Designing an antibody against Microbacterium gamma-glutamylcyclotransferase

Target (residues written without a prefix): MSTTADQLLFSYGALLGDDLRRLTFGRIIATEAAVLTGYTVDYVEVEDTRFGELTGLASHPMLRRTGNSHDKVVGELLLLTEQELDAADQFEMSLFRRGTVTLDSGREAWAYFSSR

Starting Fv (heavy chain H: and light chain L:, each numbered sequentially): VH: DVQLQESGPSLVKPSQTLSLTCSVTGDPSLVLALSWIRKFPGNRLEYMGFVHLLGITYYNPSLKSRISITRDTSKNQYYLDLNSVTTEDTATYYCANGTGYYWGQGTLVTVSA VL: DIVLTQSPATLSVTPGNSVSLSCRASQSVYSNLHWYQQKSHESPRLLIKYASTLYSGIPSRFSGSGSGTDFTLSINSVETEDFGMYFCQQSDTLPYTFGGGTKLEIK

A model of the two together, with the target as the first chain:
């Protein structure tokens, strides 16, 4: 697996804060602010209460495409290796599917969507 | 890089508990969830379940109350227990990281009187 | 459970020719469909993630396509090391499920 950090991930709440990122990636990831237009975040309650205890979230953010130019999601870009992107996928295990989005900057990035 | 290795008995008697260990060596950051998968005679694969680094487990309903997947973080080891086995549990058992990038070599377990 | 149906069950090919292997899901798995190769006495080897993403180190003669319910693994100019079993696997809905496999063999 490649060790080059060339994978962009748009994080909007699924991998929260430096503690979870350190647990997931084994290092602090430098982040860059980013905006995604045409999407919104829905919040749904998670059936597994251990998720809330470990992450501090009572509900899980879910990215949803609206196509509306007034809908914006503010988040962070993480520049990851393939191994680190795989670690993110393992952290999200079946709660999310991964797909691509085009940020307001024009850059392409991975993002997690609800798998249900 | 990471290596996964299954270990345990190759022969188990009906009604006993099948217990396997998956040992992880190398980079532990590549295994944040650990899955167990088995391959029956005839090339049918069955996903058995996982344990996640946050303590969340999932078990295939087909195995329901018979299966337990646990971990010992101090040893980088993961365990599969399958209770009350029958000859239909004869299979090659694999451990893999949660996303299926890294697999152990597999271990054949035969259930026979 | 989501059923994955692979066809054909066996595919005989002369090295140098190209082939396509089919995987059909009983309901949409979006792009959460992955392809593995398994040779005799070996563990599964990941080829394609998320329908079309080639895993690092896998030869470019392998490619994947499809979404929803219909997926294809293509091998351009089959080589002798490509013979073996091919499985699709979905990760949209737990329990994860595998297809019944396609055996690729020398003609």
């Amino acid at each position: 697996m490649s060790t080059t950090a060339d994978q962009l991930l748009f994080s909007y709440g699924a991998l929260l804060g430096d503690d979870l990122r350190r647990l997931t990636f084994g290092r602090i990831i430098a982040t860059e602010a980013a905006v995604l237009t045409g999407y919104t975040v829905d919040y749904v309650e998670v059936e597994d209460t251990r998720f809330g205890e470990l992450t501090g979230l009572a509900s899980h953010p879910m990215l949803r495409r609206t196509g509306n130019s007034h809908d914006k999601v503010v988040g962070e870009l993480l520049l990851l290796t393939e191994q680190e992107l795989d670690a993110a996928d393992q952290f999200e295990m079946s709660l999310f599917r991964r797909g691509t989005v085009t940020l307001d900057s024009g850059r392409e990035a991975w993002a997690y969507f609800s798998s249900r | 890089d990471v290596q996964l290795q299954e270990s345990g008995p190759s022969l188990v008697k009906p009604s006993q508990t099948l217990s396997l260990t998956c040992s992880v060596t190398g980079d532990p950051s590549l295994v944040l969830a650990l899955s167990w998968i088995r391959k029956f005679p005839g090339n049918r694969l069955e996903y058995m379940g996982f344990v996640h680094l946050l303590g969340i487990t999932y078990y295939n309903p087909s195995l329901k109350s018979r299966i337990s997947i646990t971990r010992d973080t101090s040893k980088n080891q993961y365990y599969l227990d399958l209770n009350s086995v029958t000859t239909e549990d004869t299979a090659t058992y694999y451990c893999a990281n949660g996303t299926g990038y890294y697999w152990g070599q597999g271990t054949l377990v035969t259930v026979s009187a | 459970d989501i059923v994955l149906t692979q066809s054909p069950a066996t595919l005989s090919v002369t090295p140098g020719n190209s082939v396509s292997l089919s995987c059909r899901a009983s309901q949409s798995v979006y792009s959460n469909l992955h392809w593995y190769q398994q040779k005799s006495h070996e563990s599964p080897r990941l080829l394609i993630k998320y329908a079309s993403t080639l895993y690092s180190g896998i030869p470019s003669r392998f490619s994947g396509s499809g979404s929803g319910t219909d997926f294809t693994l293509s091998i351009n100019s089959v080589e002798t090391e490509d013979f073996g079993m091919y499985f699709c696997q979905q990760s949209d809905t737990l329990p994860y499920t595998f297809g019944g496999g396609t055996k690729l063999e020398i003609k």

Every structure and every verdict on binding here comes from computation, and none from experiment.

Step 1. What do L:L94→N and L:Y96→P, both in CDR-L3, do to the starting design?

Result: Predicted binding is essentially unchanged, and the start remains the running best. L:L94 rests against the target's S94, which asparagine only grazes, and proline gives up the contact of L:Y96 with M93. H:I56 also leaves R50. These contacts appear dispensable at this stage.

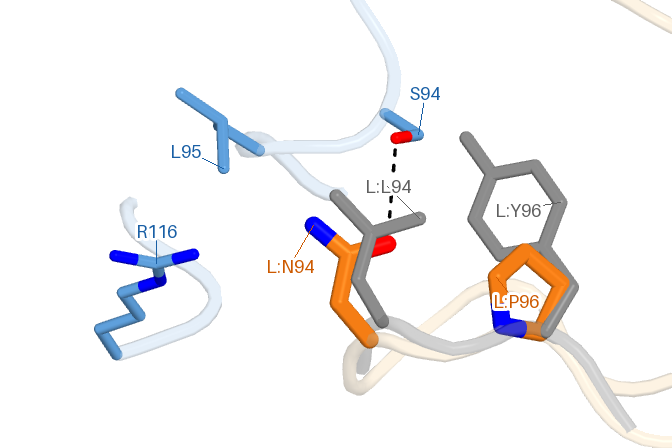
L:L94→N and L:Y96→P near target S94, L95 and R116, with the old binder overlaid on the new pose, old side chains gray, new ones orange and target residues blue. In every panel, a dashed line is a polar contact in that particular model; the description keeps to bonds found in a majority of the models.

Step 2. How does the design respond to H:I56→D in CDR-H2 with L:Y30→W in CDR-L1?

Result: Computed binding goes up, and this becomes the running best. Tryptophan keeps the tyrosine's contact with R97, perhaps offering the arginine a broader aromatic face, and L:S56 gains a hydrogen bond to E82. H:D56 trades isoleucine's contact with R50 for a place near the like-charged D48, so its own contacts do not explain the gain.

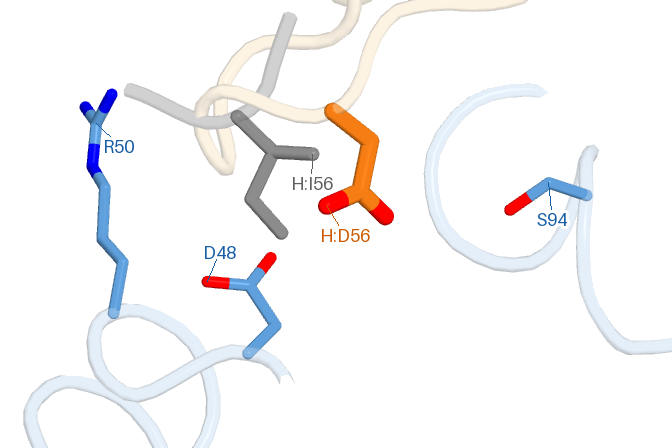
H:I56→D with target D48, R50 and S94.

Step 3. What follows from rewriting CDR-H3 with H:T99→N, H:G100→L and H:Y101→E?

Result: The trio is predicted to diminish binding and is discarded. H:T99 hydrogen-bonds to D86 and lies against D86, D89 and Q90; asparagine bonds to the D86 backbone and keeps only Q90 as a packing partner. Neither residue at H:100 holds a contact. H:Y101 covers M1 and D86, whereas glutamate puts a negative charge beside D86. That repulsion and the lost bond from H:N97 to D86 plausibly outweigh a new salt bridge from L:K49.

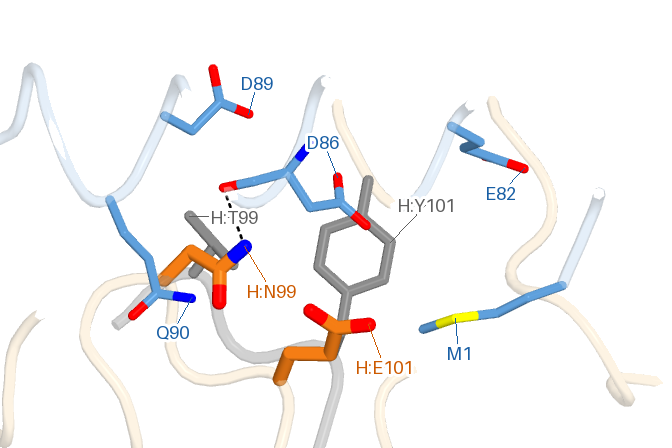
H:T99→N and H:Y101→E with target M1, E82, D86, D89 and Q90.

Step 4. What about H:Y101→V in CDR-H3 together with L:N32→E in CDR-L1?

Result: This pair is predicted to boost binding, and both substitutions carry forward. Valine lets go of M1 but stays against D86 without adding charge. L:N32 only brushes R97 and R98, while glutamate settles against the oppositely charged R97. The framework residue L:K49 now forms salt bridges with D86 and D89, and H:L32 reaches F91. Better charge pairing may be the cause, though neither substitution is tested alone.

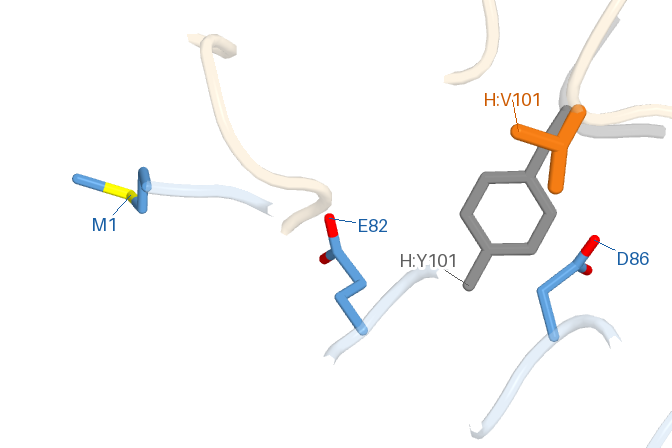
H:Y101→V with target M1, E82 and D86.

Step 5. Where do H:L54→S in CDR-H2 and H:V101→A in CDR-H3 take the design?

Result: Computed binding goes down, so the running best stands. Serine retains the contact with the target's L54 and adds R50, but has little nonpolar surface to offer. Alanine hardly reaches D86, and H:L32 loses F91. Shrinking both side chains probably loosens the fit.

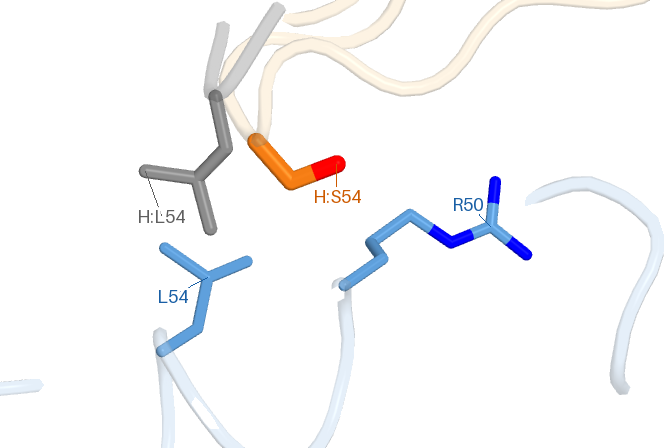
H:L54→S with target R50 and L54.

Step 6. What is the effect of H:L30→F in CDR-H1 and H:G55→S in CDR-H2?

Result: Computed binding rises, giving a new running best. Phenylalanine keeps the contact with Q83 and the backbone hydrogen bond to Q90, and extends to E84. Serine lightly meets D48, R50 and F51, where glycine had no lasting contact. Although H:G98 loses its bond to Q90, backbone hydrogen bonds appear from H:L53 to R50, H:L54 to F51 and H:D56 to D48. This closer fit of CDR-H2 is a likely contributor.

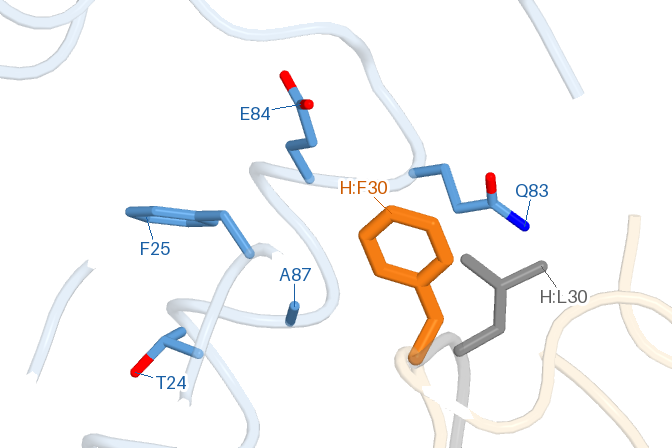
H:L30→F with target T24, F25, Q83, E84 and A87.

Step 7. How do H:A33→V in CDR-H1 and H:D56→I in CDR-H2 fare?

Result: They are predicted to diminish binding and are not kept. Valine preserves alanine's backbone bond to Q90 and contact with M93, and adds packing against Q90. In the running best, H:D56 hydrogen-bonds to the backbone of T49 and R50, while its own backbone bonds to D48. Isoleucine's side chain cannot hydrogen-bond, and it lies against E53 and the target's L54 instead. The backbone bonds of H:L53 and H:L54 also vanish, suggesting that the aspartate steadies the whole loop.

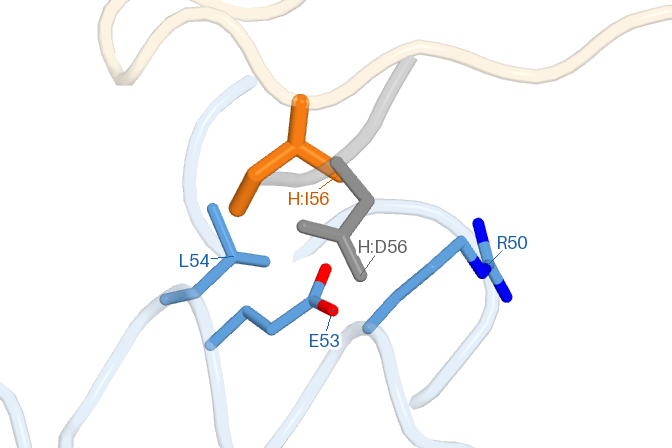
H:D56→I with target R50, E53 and L54, the old binder overlaid on the new pose.

Step 8. What if H:D56→I is paired with H:T99→I in CDR-H3?

Result: Computed binding falls, and the running best stays. H:I56 touches R50, E53 and the target's L54, but the same CDR-H2 hydrogen bonds disappear. H:I99 gives up threonine's hold on D86, D89 and Q90, while L:Y55 picks up a bond to D86. The loss shared with step 7 points toward H:56.

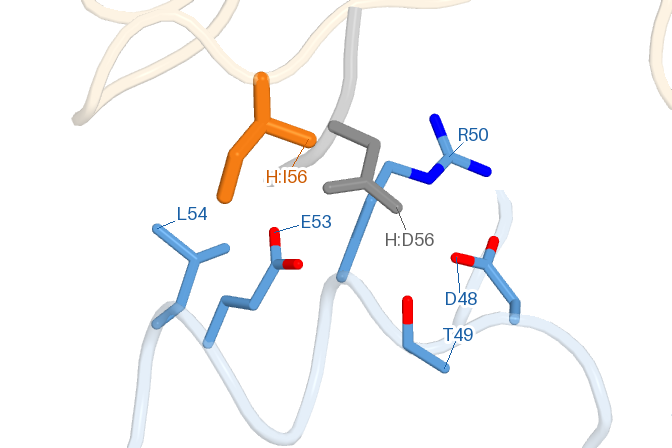
H:D56→I with target D48, T49, R50, E53 and L54.

Step 9. What happens when L:Y55→R in CDR-L2 accompanies H:A33→V and H:D56→I?

Result: The combination is predicted to diminish binding and is set aside. Arginine keeps the tyrosine's contacts with M1 and E82 and adds a salt bridge to E82, while H:V33 behaves as before. H:I56, however, finds no stable partner, and the CDR-H2 bonds to R50 and F51 are lost again. Any benefit from arginine seems too small to compensate.

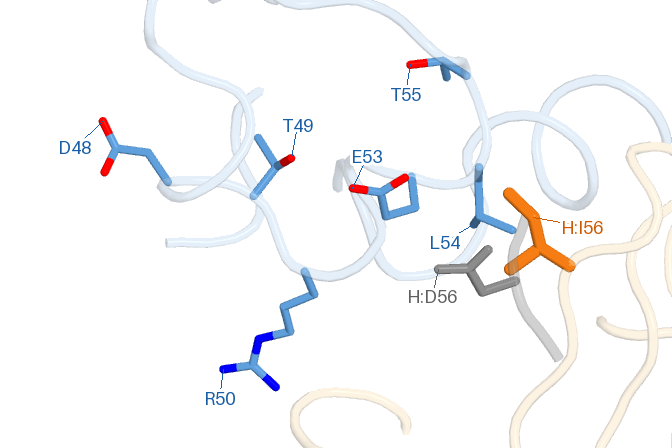
H:D56→I with target D48, T49, R50, E53, L54 and T55.

Step 10. What comes of L:W30→Q in CDR-L1 with L:L94→N in CDR-L3?

Result: Computed binding goes down, and neither is retained. Glutamine exchanges the ring's contact with R97 for a hydrogen bond to the S115 backbone, and asparagine loses S94. L:D92 gains a salt bridge with R116, but H:D56 releases T49 and R50. Since L:L94→N was part of a neutral pair in step 1, the missing tryptophan is the likelier cause, although the background now differs.

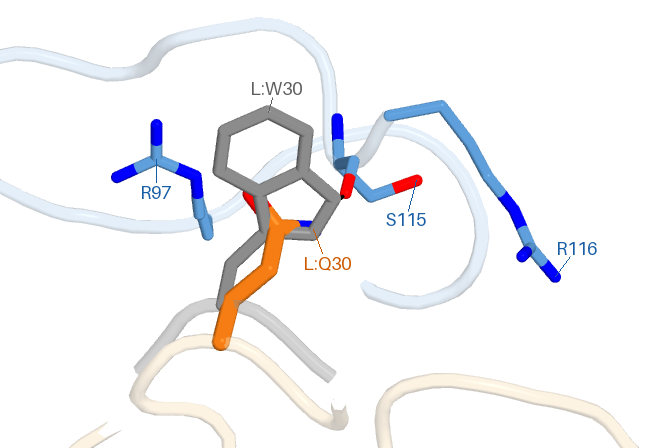
L:W30→Q with target R97, S115 and R116.

Step 11. How does the interface take H:F50→D in CDR-H2 and L:Y96→D in CDR-L3?

Result: Computed binding drops sharply, and the pair is rejected. Both aromatic rings lie against M93, and neither aspartate keeps any steady contact. CDR-H2 also loses bonds to T49 and F51. Methionine suits nonpolar neighbors, so replacing its cover with charges is probably costly. Step 1 tolerated proline at L:96, which suggests that the trouble lies in the charges or in losing H:F50 too.

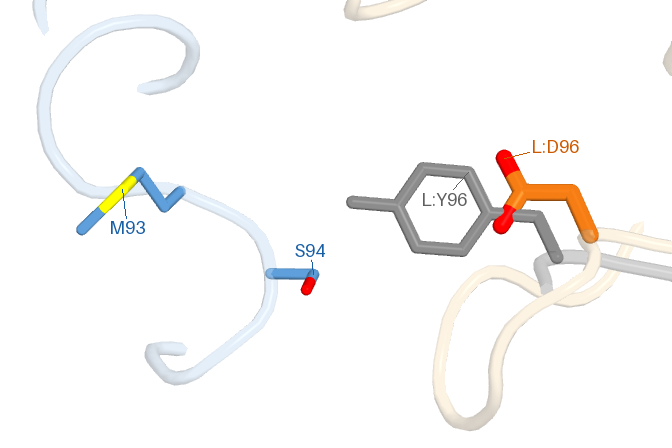
L:Y96→D with target M93 and S94.

Step 12. What do H:H52→D and H:S55→D, both in CDR-H2, bring?

Result: They are predicted to diminish binding greatly, leaving the running best in place. Histidine bonds to the Q90 backbone and touches M93; aspartate does neither. H:D55 only skims R50, and the loop's backbone bonds to R50 and F51 break. Crowding more negative charge near H:D56 and the target's D48 may unsettle the loop.

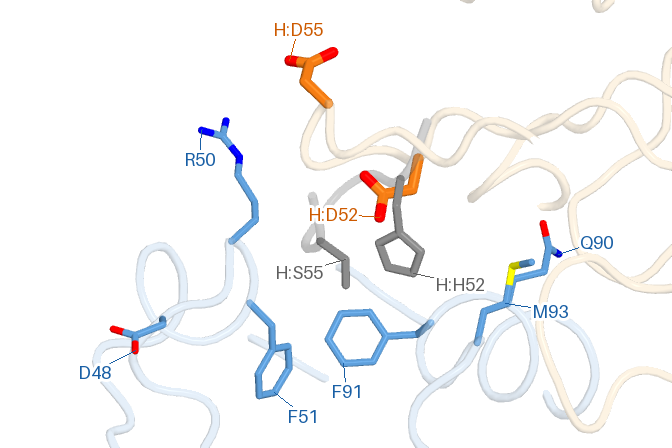
H:H52→D and H:S55→D with target D48, R50, F51, Q90, F91 and M93.

Step 13. What is the outcome of L:E32→V in CDR-L1 alongside H:A33→V and H:D56→I?

Result: Computed binding goes down steeply, and all three are dropped. L:V32 loses glutamate's contact with R97, and H:V33 holds Q90 but loses M93. H:I56 touches only R50, with the CDR-H2 hydrogen bonds gone once more. The fall is larger than in step 7, so L:E32→V appears to hurt in this setting, perhaps because another part of the interface loosens at once.

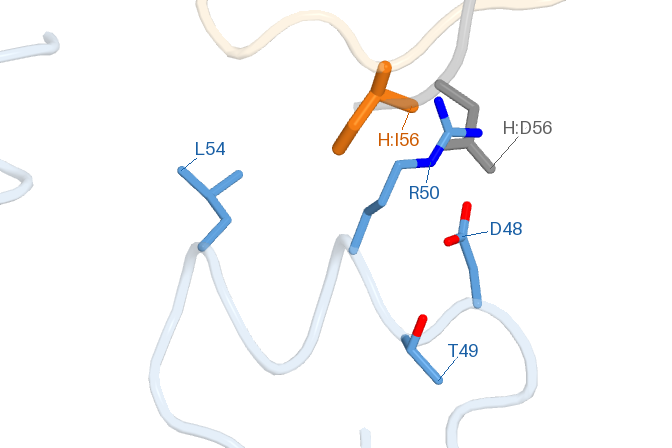
H:D56→I with target D48, T49, R50 and L54.

Step 14. How do H:T99→I, L:E32→V and L:Y55→R perform together?

Result: The set is predicted to boost binding and becomes the running best. L:R55 leaves M1 and forms salt bridges with E82 and D86, a good match for this acidic helix. L:V32 stays against R97, so that contact needs no negative charge. H:I99 abandons D86, D89 and Q90 and merely grazes M93, and H:N97 loses its bond to D86. The arginine offers the clearest explanation, though it is not isolated. Each substitution appeared earlier in a losing set, always with H:D56→I, which further implicates that change.

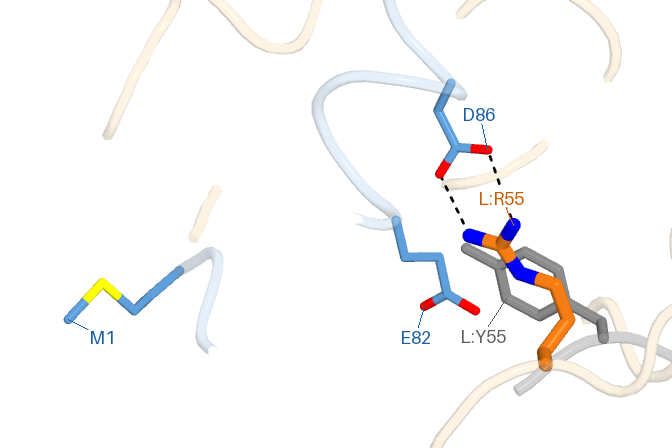
L:Y55→R with target M1, E82 and D86.

Step 15. What do H:L32→P in CDR-H1 and L:Y96→S in CDR-L3 change?

Result: Computed binding declines, and the running best is kept. H:L32 nestles among T24, Q90 and F91 and makes a backbone hydrogen bond to Q90. Proline, which lacks a backbone NH, loses that bond and touches only A87 and Q90. Serine forfeits the tyrosine's contact with M93 and its bond to the S94 backbone, and H:D56 slips from D48 and T49. Either substitution could be responsible.

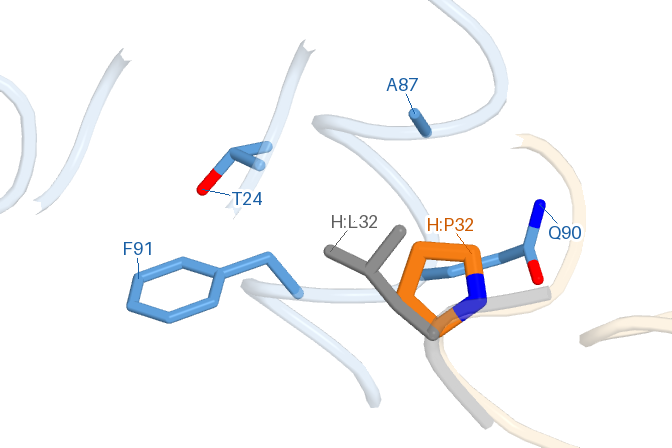
H:L32→P with target T24, A87, Q90 and F91.

Step 16. What results from L:K49→N in the framework and L:R55→Y in CDR-L2?

Result: These are predicted to diminish binding and are not adopted. Lysine bridges to D86 and D89, despite sitting near the positive R98, whereas asparagine makes only glancing contact with D86 and R98. Tyrosine lies against E82 and D86 and hydrogen-bonds to D86, but cannot replace arginine's salt bridges. The loss supports the inference that this patch favors positive partners.

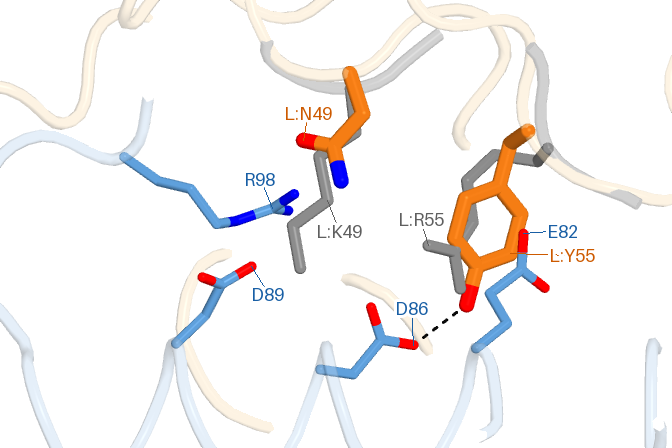
L:R55→Y and L:K49→N with target E82, D86, D89 and R98.

The best design overall comes from step 14. It has a confidently modelled interface and far better predicted binding than the start, and carries H:L30→F, H:G55→S, H:I56→D, H:T99→I, H:Y101→V, L:Y30→W, L:N32→V and L:Y55→R.

Final sequence: VH: DVQLQESGPSLVKPSQTLSLTCSVTGDPSFVLALSWIRKFPGNRLEYMGFVHLLSDTYYNPSLKSRISITRDTSKNQYYLDLNSVTTEDTATYYCANGIGVYWGQGTLVTVSA VL: DIVLTQSPATLSVTPGNSVSLSCRASQSVWSVLHWYQQKSHESPRLLIKYASTLRSGIPSRFSGSGSGTDFTLSINSVETEDFGMYFCQQSDTLPYTFGGGTKLEIK

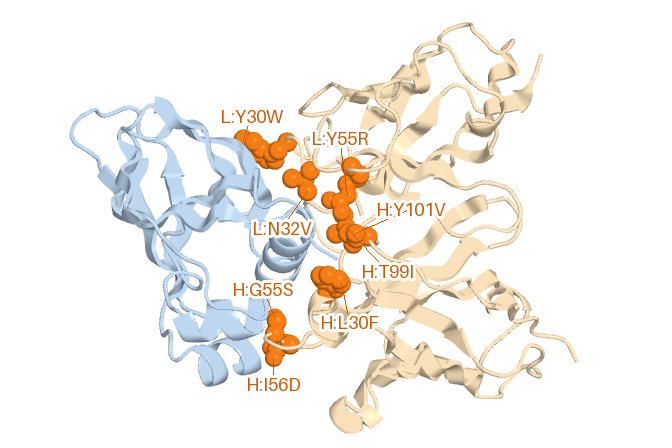
The final complex, with the target pale blue, the binder pale orange and side chains that differ from the start as orange spheres.

Against this target, the predictions favor positive side chains at L:49 and L:55 facing E82, D86 and D89, with an uncharged residue such as valine at H:101. They favor a CDR-H2 that hydrogen-bonds along D48 to F51, with aspartate at H:56, serine at H:55 and leucine at H:54. CDR-H1 holds Q90 through its backbone, helped by hydrophobic side chains at H:30 and H:32, while H:H52 bonds to the Q90 backbone. Aromatic rings suit M93, at H:50 and L:96, and R97, at L:30.

The predictions disfavor isoleucine at H:56 once the loop's hydrogen bonds have formed, added acids near D86, around M93 or at H:52 and H:55, proline at H:32, and shrinking H:54 and H:101 together. Because substitutions were always made in groups, each preference for a single position remains an inference.